Interviewer: The target is acyl-coenzyme A thioesterase THEM4 from Chloroflexota.

Target sequence: MSQSELERTYFQDGLHGSHCYGCGAWNDKGLRIKSFWDGDESVCIYQPEPYHAAMPPDVMNGGTIAAIIDCHGQCSAIANAYRTEGREVGDGDKIWYATASLTVNYRKPTRIDGPVTARARLAEKTDQKTLFAIDFFSHDGMLTCDATVLSLRVPDEWTDPTGLFQHL

Starting minibinder sequence: MDPRSRELVRRIREAIASLKQIAAEAGSLPMSPDDTYRRAYEYMEEAKELAAELLKRDPEALYGLRDEIIEAKAVLDALWQWVKSQ

Predicted starting complex, target first:
Amino acid sequence: MSQSELERTYFQDGLHGSHCYGCGAWNDKGLRIKSFWDGDESVCIYQPEPYHAAMPPDVMNGGTIAAIIDCHGQCSAIANAYRTEGREVGDGDKIWYATASLTVNYRKPTRIDGPVTARARLAEKTDQKTLFAIDFFSHDGMLTCDATVLSLRVPDEWTDPTGLFQHL
Amino acid sequence: MDPRSRELVRRIREAIASLKQIAAEAGSLPMSPDDTYRRAYEYMEEAKELAAELLKRDPEALYGLRDEIIEAKAVLDALWQWVKSQ
Repeated sequence: MSQSELERTYFQDGLHGSHCYGCGAWNDKGLRIKSFWDGDESVCIYQPEPYHAAMPPDVMNGGTIAAIIDCHGQCSAIANAYRTEGREVGDGDKIWYATASLTVNYRKPTRIDGPVTARARLAEKTDQKTLFAIDFFSHDGMLTCDATVLSLRVPDEWTDPTGLFQHL
Repeated sequence: MDPRSRELVRRIREAIASLKQIAAEAGSLPMSPDDTYRRAYEYMEEAKELAAELLKRDPEALYGLRDEIIEAKAVLDALWQWVKSQ
């Protein structure tokens, strides 16, 4: 592994306790995507398995693509909020966002025979909302999908429904 | 303190003790740093669930555990820093 690959910090490693199908590090049956910063863009590189196929076995299932894009965009909103506060993901008080809207445009078939890449750019941010624009590439660098993920910051009660530390 | 509240206090303290033991033995256990942290995190979640029940039943008893719970949180946060350093 290159030195830069050894130094990558993946957002999902700090999103403790997540069982999300797409991004939950603690879901052994999920996709368990990993996302990292590349400058102002966030990147997820994912190796599909043969069982992620559409009706043609050499083309990636559109719902699986949507799950990767959804979670990469939502995790990018979380990671962006941590970075804005000067904190690494998972340090200190938990920040969380939930997906409010996902739009995926399937432009070309995505070949399943190599790693796919989701590359996200921050498009808009307000106090309540964060919008990422996402380009999705097959292993040969072909742009096969474009998308947007709108995420909403959730109240602390979503991340800690006991409210314990607020009472203390 | 009624018997149910006393039982909740005991179980909260046991979960905290387990968390602290895992953190004290981090690096010496036959488990990865990630698995070490996950196990400690699960004990904290157990303690929080029990504390939520105790809050409803006997808020004064929960307040008596305040310093122990705050310390457990700090131990868990430090354990995460240790995981990142591995």

Designer: Every structure here, and every rise or fall in binding, is a computational prediction that no measurement has confirmed.

Interviewer: What does the binder replacement Arg38Met do?

Designer: It is predicted to weaken binding greatly. Arg38, on helix 2, rests against the target's Trp26, and with methionine the binder has no reliable placement. A positive charge beside that aromatic ring may matter. The starting design remains the running best.

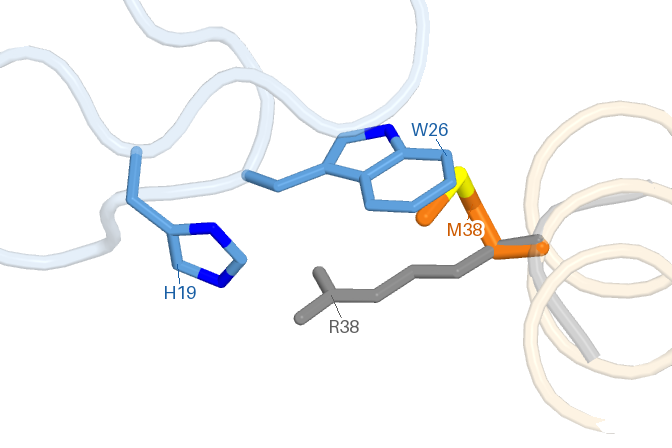
Arg38Met is overlaid on the earlier pose near target His19 and Trp26, with the old side chain gray, the new one orange and target residues blue. Only one of the repeated predictions is pictured each time, with dashes for its possible hydrogen bonds; the discussion ignores those that don't recur across predictions.

Interviewer: What about Gln81Leu, on helix 3?

Designer: Computed binding goes down sharply, so glutamine stays. It donates a hydrogen bond to the target's Asp91, which leucine's side chain cannot do. Losing that polar partner may be why no convincing complex emerges.

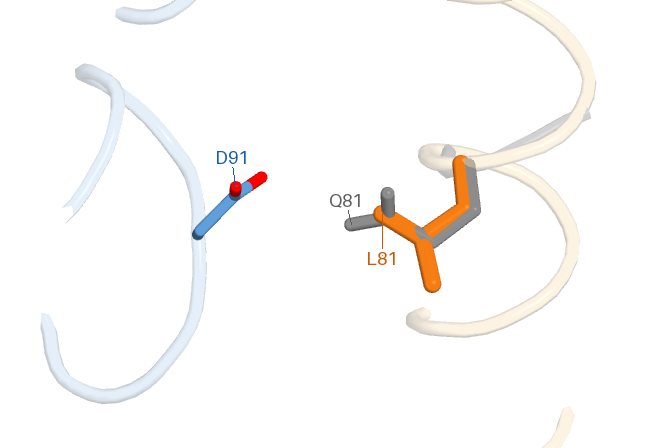
Gln81Leu is overlaid on the earlier pose beside target Asp91.

Interviewer: And Ile70Leu, on the same helix?

Designer: The prediction is essentially unchanged. Isoleucine only grazes the target's Leu168, while leucine lies against both Leu168 and Phe165. The added hydrophobic contact brings no clear benefit, and the replacement is not kept.

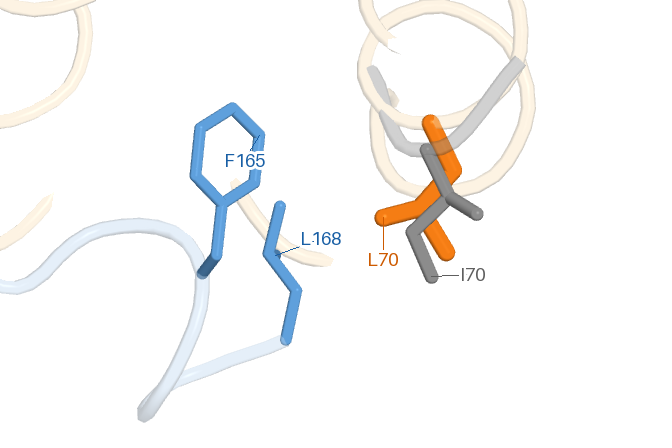
Ile70Leu is shown with target Phe165 and Leu168.

Interviewer: How do Tyr41Asp, Lys48Glu, Ile69Leu and Lys73Ile fare together?

Designer: The calculation strongly disfavors them, and they are dropped. Tyr41 covers the target's His16, Gly17 and Trp26. Lys48 forms a salt bridge with target Asp160 and, like Ile69 and Lys73, touches target Phe165. The new contacts are uncertain. Removing the ring and putting an acid near Asp160 could both hurt, but neither effect is isolated.

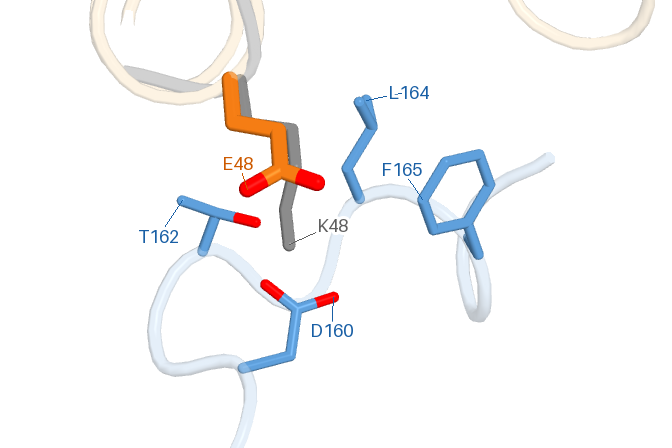
Lys48Glu is overlaid on the earlier pose among target Asp160, Thr162, Leu164 and Phe165.

Interviewer: What happens with Ala52Lys, Arg66Lys and Lys73Tyr?

Designer: That design comes out behind in the prediction and is set aside. The original residues meet the target's Thr162, Leu168 and Phe165, respectively. Larger side chains at 52 and 73 might fit that loop poorly, but without a dependable pose the cause is unclear.

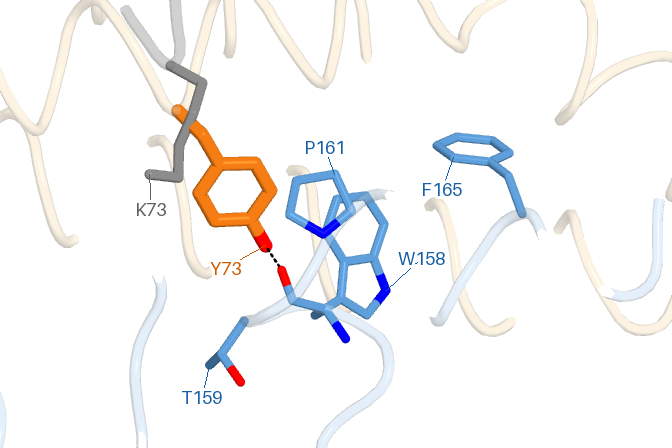
Lys73Tyr is shown with target Trp158, Thr159, Pro161 and Phe165.

Interviewer: What does Leu55Gln do on helix 2?

Designer: Computed binding holds about level, so leucine stays. It touches the target's His167, whereas glutamine finds no lasting partner. Elsewhere, binder Lys73 gains a salt bridge to target Asp93 and binder Trp80 leaves target Gly14, so gains and losses may cancel.

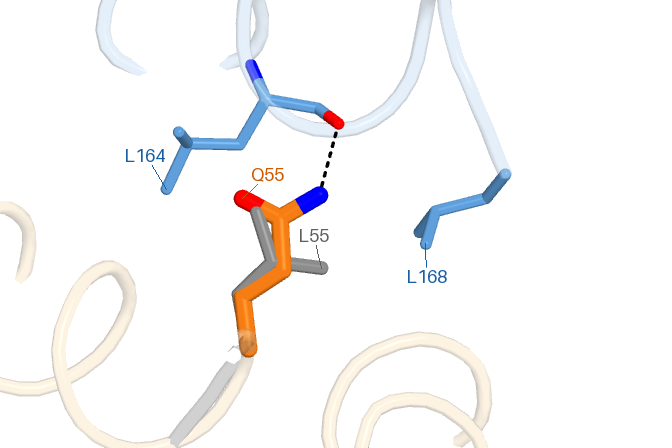
Leu55Gln appears near target Leu164 and Leu168, with the old binder overlaid on the new pose.

Interviewer: How about Arg38Glu, Lys48Ile and Leu55Ile?

Designer: The modelled interface deteriorates badly, and the running best stands. The charge beside target Trp26 is reversed, the lysine pairing with target Asp160 is removed, and the side chain at target His167 is reshaped. Either lost positive charge could matter, though the binder cannot be placed with confidence.

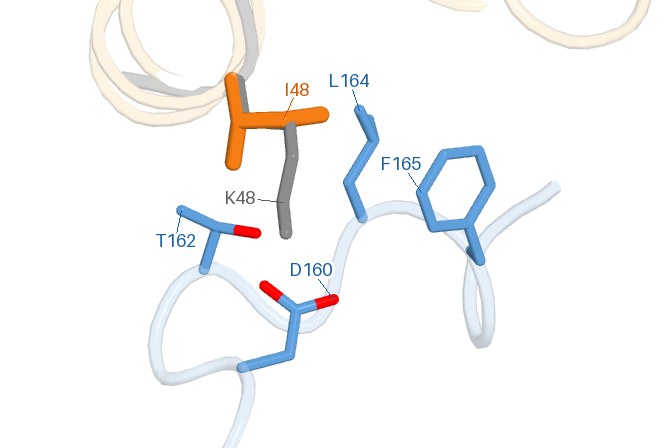
Lys48Ile is overlaid on the earlier pose near target Asp160, Thr162, Leu164 and Phe165.

Interviewer: What comes of Met44Ala, Ile69Met and Trp80Lys?

Designer: They fall far behind in the prediction and are discarded. Met44 skims the target's Phe165, and Ile69 sits among its Leu164, Phe165 and Leu168. Trp80 lies across target Asp13, Gly14 and His16 and hydrogen-bonds to Asp91. Lysine lacks that broad ring, one possible reason the design finds no clear position.

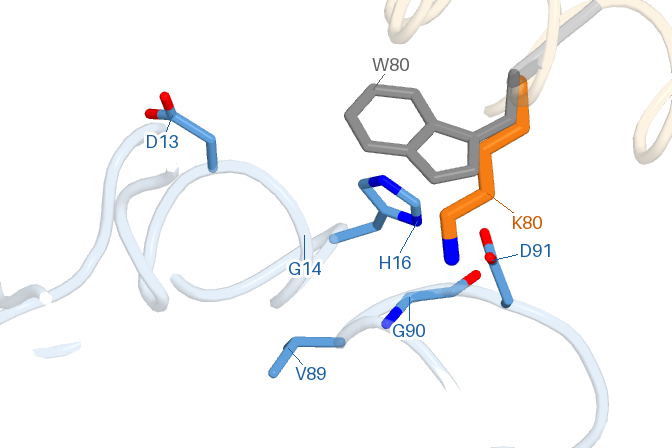
Trp80Lys is overlaid on the earlier pose with target Asp13, Gly14, His16, Val89, Gly90 and Asp91.

Interviewer: And Ala52Ile alone?

Designer: The modelled interface improves, making this the running best. On helix 2, alanine touches the target's Thr162, while isoleucine reaches Pro161, whose nonpolar ring plausibly suits it. Binder Leu55 also meets Pro161, and binder Tyr41 and Met44 pick up target Leu168. These gains apparently outweigh binder Tyr37 losing its hydrogen bond to target His16 and Trp80 losing touch with target Gly14.

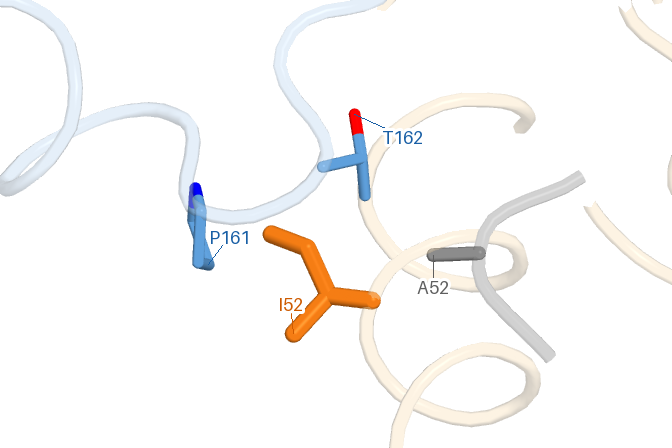
Ala52Ile is shown beside target Pro161 and Thr162.

Interviewer: On that background, what do Arg38Gln, Met44Leu, Lys48Tyr and Leu55Trp do?

Designer: Computed binding drops steeply, so none is kept. In the running best, Arg38 meets target Trp26, Met44 meets target Phe165 and Leu168, Lys48 hydrogen-bonds to the target's Thr159 backbone, and Leu55 covers target Pro161 and Thr162. Lost charges or bulky rings could disrupt this face of helix 2, but there is no trustworthy pose to tell which.

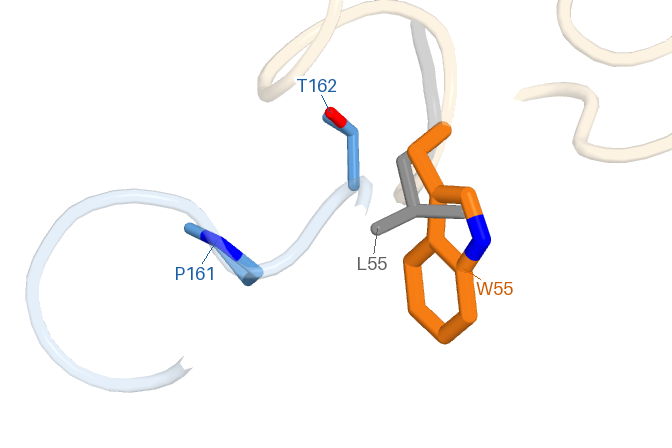
Leu55Trp is overlaid on the earlier pose beside target Pro161 and Thr162.

Interviewer: What about Asp34Ser, Arg38Lys and Tyr63Glu?

Designer: The calculation favors them, and all three join the running best. Lysine rests on the target's Trp26 as arginine does, consistent with that ring preferring a cation. Positions 34 and 63 have no stable target contact before or after, so the contacts do not explain the gain.

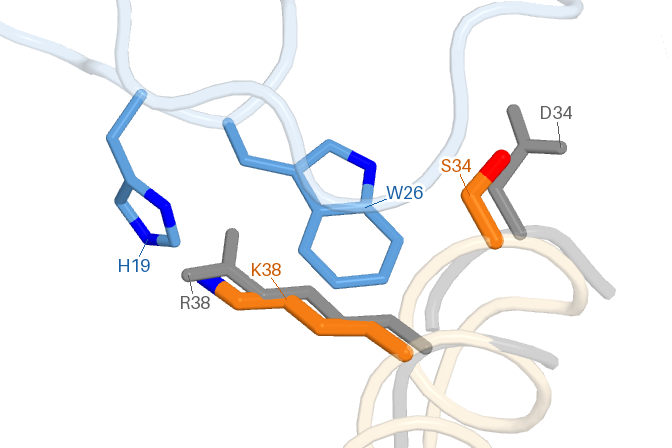
Arg38Lys and Asp34Ser are shown with target His19 and Trp26.

Interviewer: How does the design with Ala47Leu, Leu76Phe and Gln81Ala compare?

Designer: It is predicted to weaken binding and is not adopted. Position 47 still touches the target's Phe165, and Phe76 presses against target His167 and Leu168, where leucine only brushes Leu168. However, Ala81 gives up the hydrogen bond to target Asp91, and binder Trp80 leaves target Asp13. Those losses may outweigh the added packing.

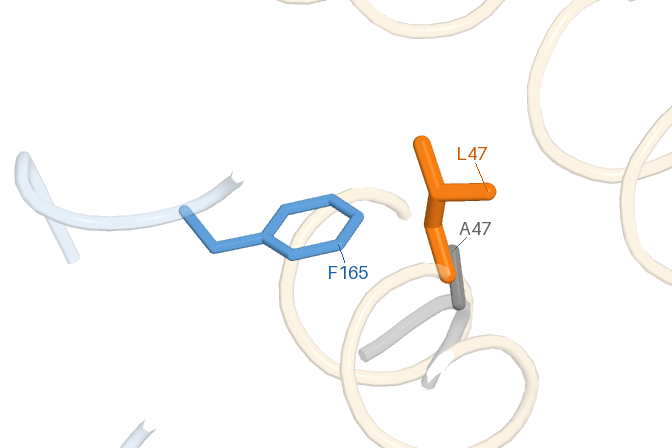
Ala47Leu is shown against target Phe165.

Interviewer: What do Leu50Ala and Gly64Ala do?

Designer: Computed binding goes up, and both are carried forward. Neither position engages the target before or after. Alanine generally supports a helix better than glycine, which might steady helix 3, but the contacts offer no explanation and neither replacement can take sole credit.

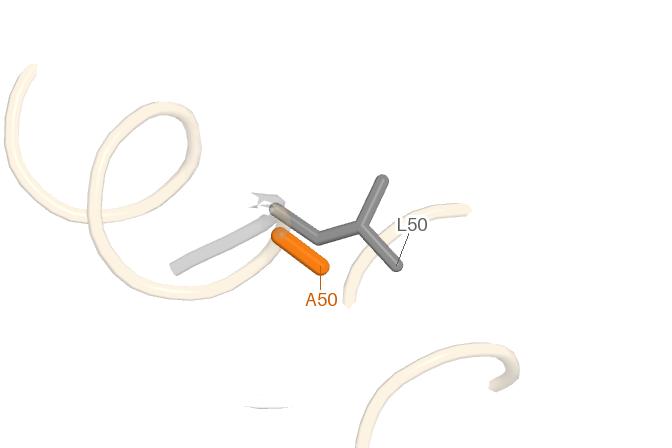
Leu50Ala is shown with no target residue near enough to draw.

Interviewer: And Ala47Glu, Lys48Leu and Ala51Met?

Designer: That design is heavily disfavored by the calculation, leaving the running best unchanged. All three original residues surround the target's Phe165, and Lys48 hydrogen-bonds to the target backbone at Thr159 and Leu168. Leucine cannot make those bonds, and glutamate or methionine might crowd the ring, though the new arrangement is unresolved.

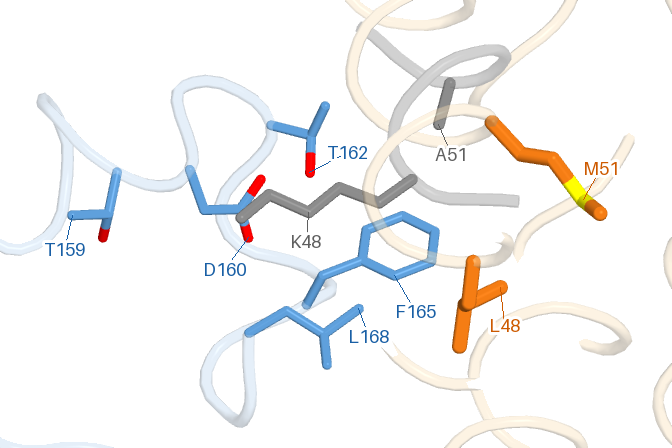
Lys48Leu and Ala51Met are overlaid on the earlier pose with target Thr159, Asp160, Thr162, Phe165 and Leu168.

Interviewer: What follows from Ala47Trp, Lys73Asn and Asp77Thr?

Designer: The modelled interface deteriorates, so they are left out. Trp47 keeps contact with target Phe165, and Thr77 keeps a hydrogen bond to target His167 but loses the packing there. Position 73 trades His167 for the target's Phe165, Leu168 and Leu164 backbone. Binder Tyr37 and Ile70 gain contacts, while Lys48 loses its hold on target Leu168. A looser fit around His167 may contribute.

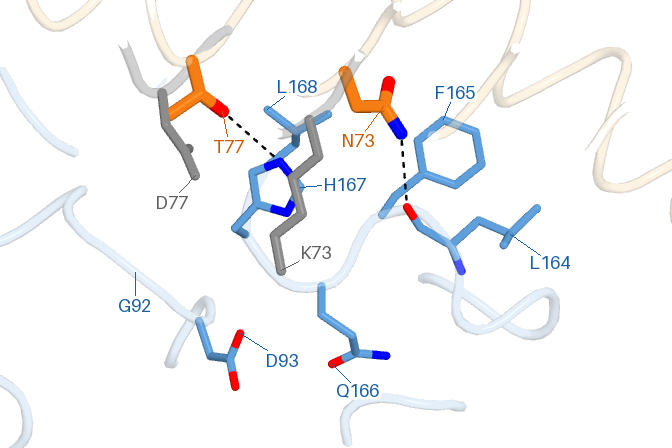
Lys73Asn and Asp77Thr are shown with target Gly92, Asp93 and Leu164 through Leu168.

Interviewer: How about Ile22Leu, Ile70Leu, Asp77Asn and Trp82Tyr?

Designer: This design comes out ahead in the prediction and becomes the running best. Positions 22, 70 and 82 make no persistent target contact in either version. Asn77 only grazes the target's His167, giving up aspartate's hydrogen bond, while binder Met44 now lies against that histidine. Binder Lys48 loses its bond to the target's Leu168 backbone. These mixed changes do not clearly account for the gain.

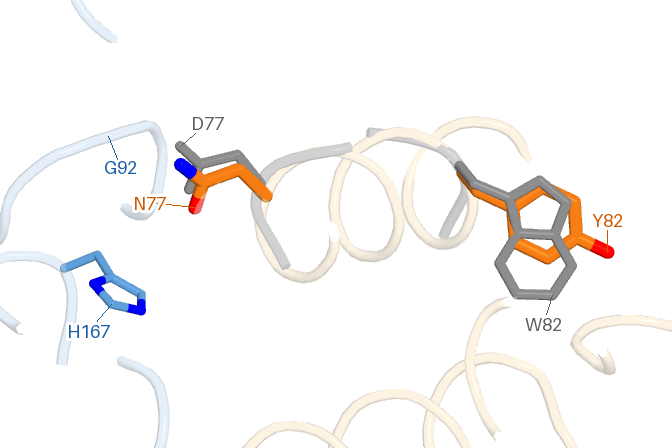
Asp77Asn and Trp82Tyr are shown with target Gly92 and His167.

Interviewer: What happens with Met44Tyr and Ile52Val?

Designer: Computed binding goes down, and neither is retained. Met44 spans the target's Phe165, His167 and Leu168, whereas tyrosine keeps only Phe165, adding a hydrogen bond to its backbone. Valine still reaches target Pro161, and target Leu168 gains binder Leu76 but loses Lys48. Flexible methionine may fit this patch better, though the smaller valine could also be responsible.

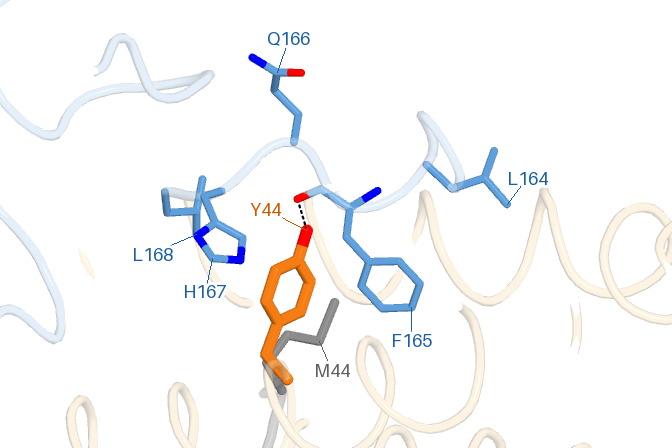
Met44Tyr is shown with target Leu164 through Leu168.

Interviewer: And Lys38Met, Tyr41Met and Leu76Asp?

Designer: They are predicted to weaken binding severely and are rejected. The binder sits differently, with Met38 off the target's Trp26. Position 41 abandons target His16, Gly17 and Trp26, meeting Gln166 and Leu168, while position 76 remains marginal. Removing both the cation and the aromatic ring plausibly releases the Trp26 patch.

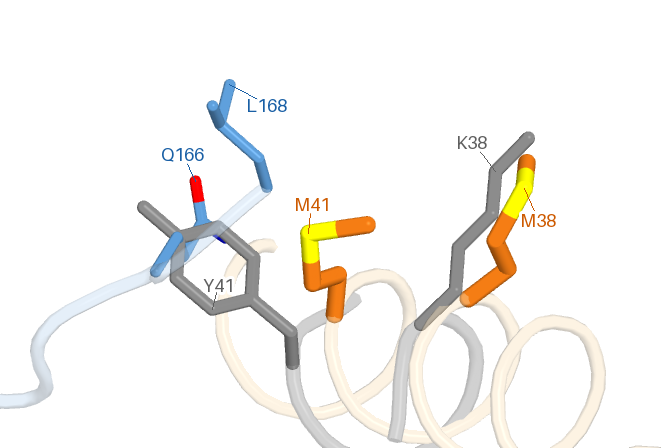
Tyr41Met and Lys38Met appear with target Gln166 and Leu168, with the old binder overlaid on the new pose.

Interviewer: Which design is best overall?

Designer: The one combining Ile22Leu, Asp34Ser, Arg38Lys, Leu50Ala, Ala52Ile, Tyr63Glu, Gly64Ala, Ile70Leu, Asp77Asn and Trp82Tyr. It comes out far ahead of the start in the prediction, with a confidently modelled interface.

Its sequence is: MDPRSRELVRRIREAIASLKQLAAEAGSLPMSPSDTYKRAYEYMEEAKEAAIELLKRDPEALEALRDEILEAKAVLNALWQYVKSQ

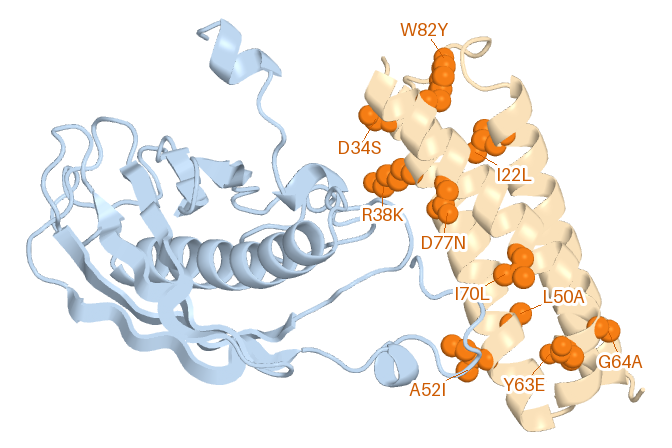
The whole final complex has the target in pale blue and the binder in pale orange, with side chains that differ from the start as orange spheres.

Interviewer: What does this target want from a binder?

Designer: The predictions favor a nonpolar surface on helices 2 and 3 facing the target loop from Pro161 to Leu168. Binder Met44, Ala47, Ala51 and Ile69 surround target Phe165, Ile52 and Leu55 cover target Pro161, and Leu62 meets target Leu164. Isoleucine at 52 is the only gain traced to a single replacement.

They also favor arginine or lysine at 38 against target Trp26, and aromatic Tyr37, Tyr41 and Trp80 around target His16. Polar contacts complete the modelled site: binder Lys48 bonds to the target's Thr159 backbone, Trp80 and Gln81 to target Asp91, Lys73 pairs with target Asp93, and Lys84 with target Glu88 and Asp91.

The calculation disfavors removing the positive charge at 38 or the hydrogen bond at 81. Replacing binder Tyr41, Met44, Lys48 or Trp80, or enlarging Ala47, also looks risky, although that evidence comes only from combined replacements.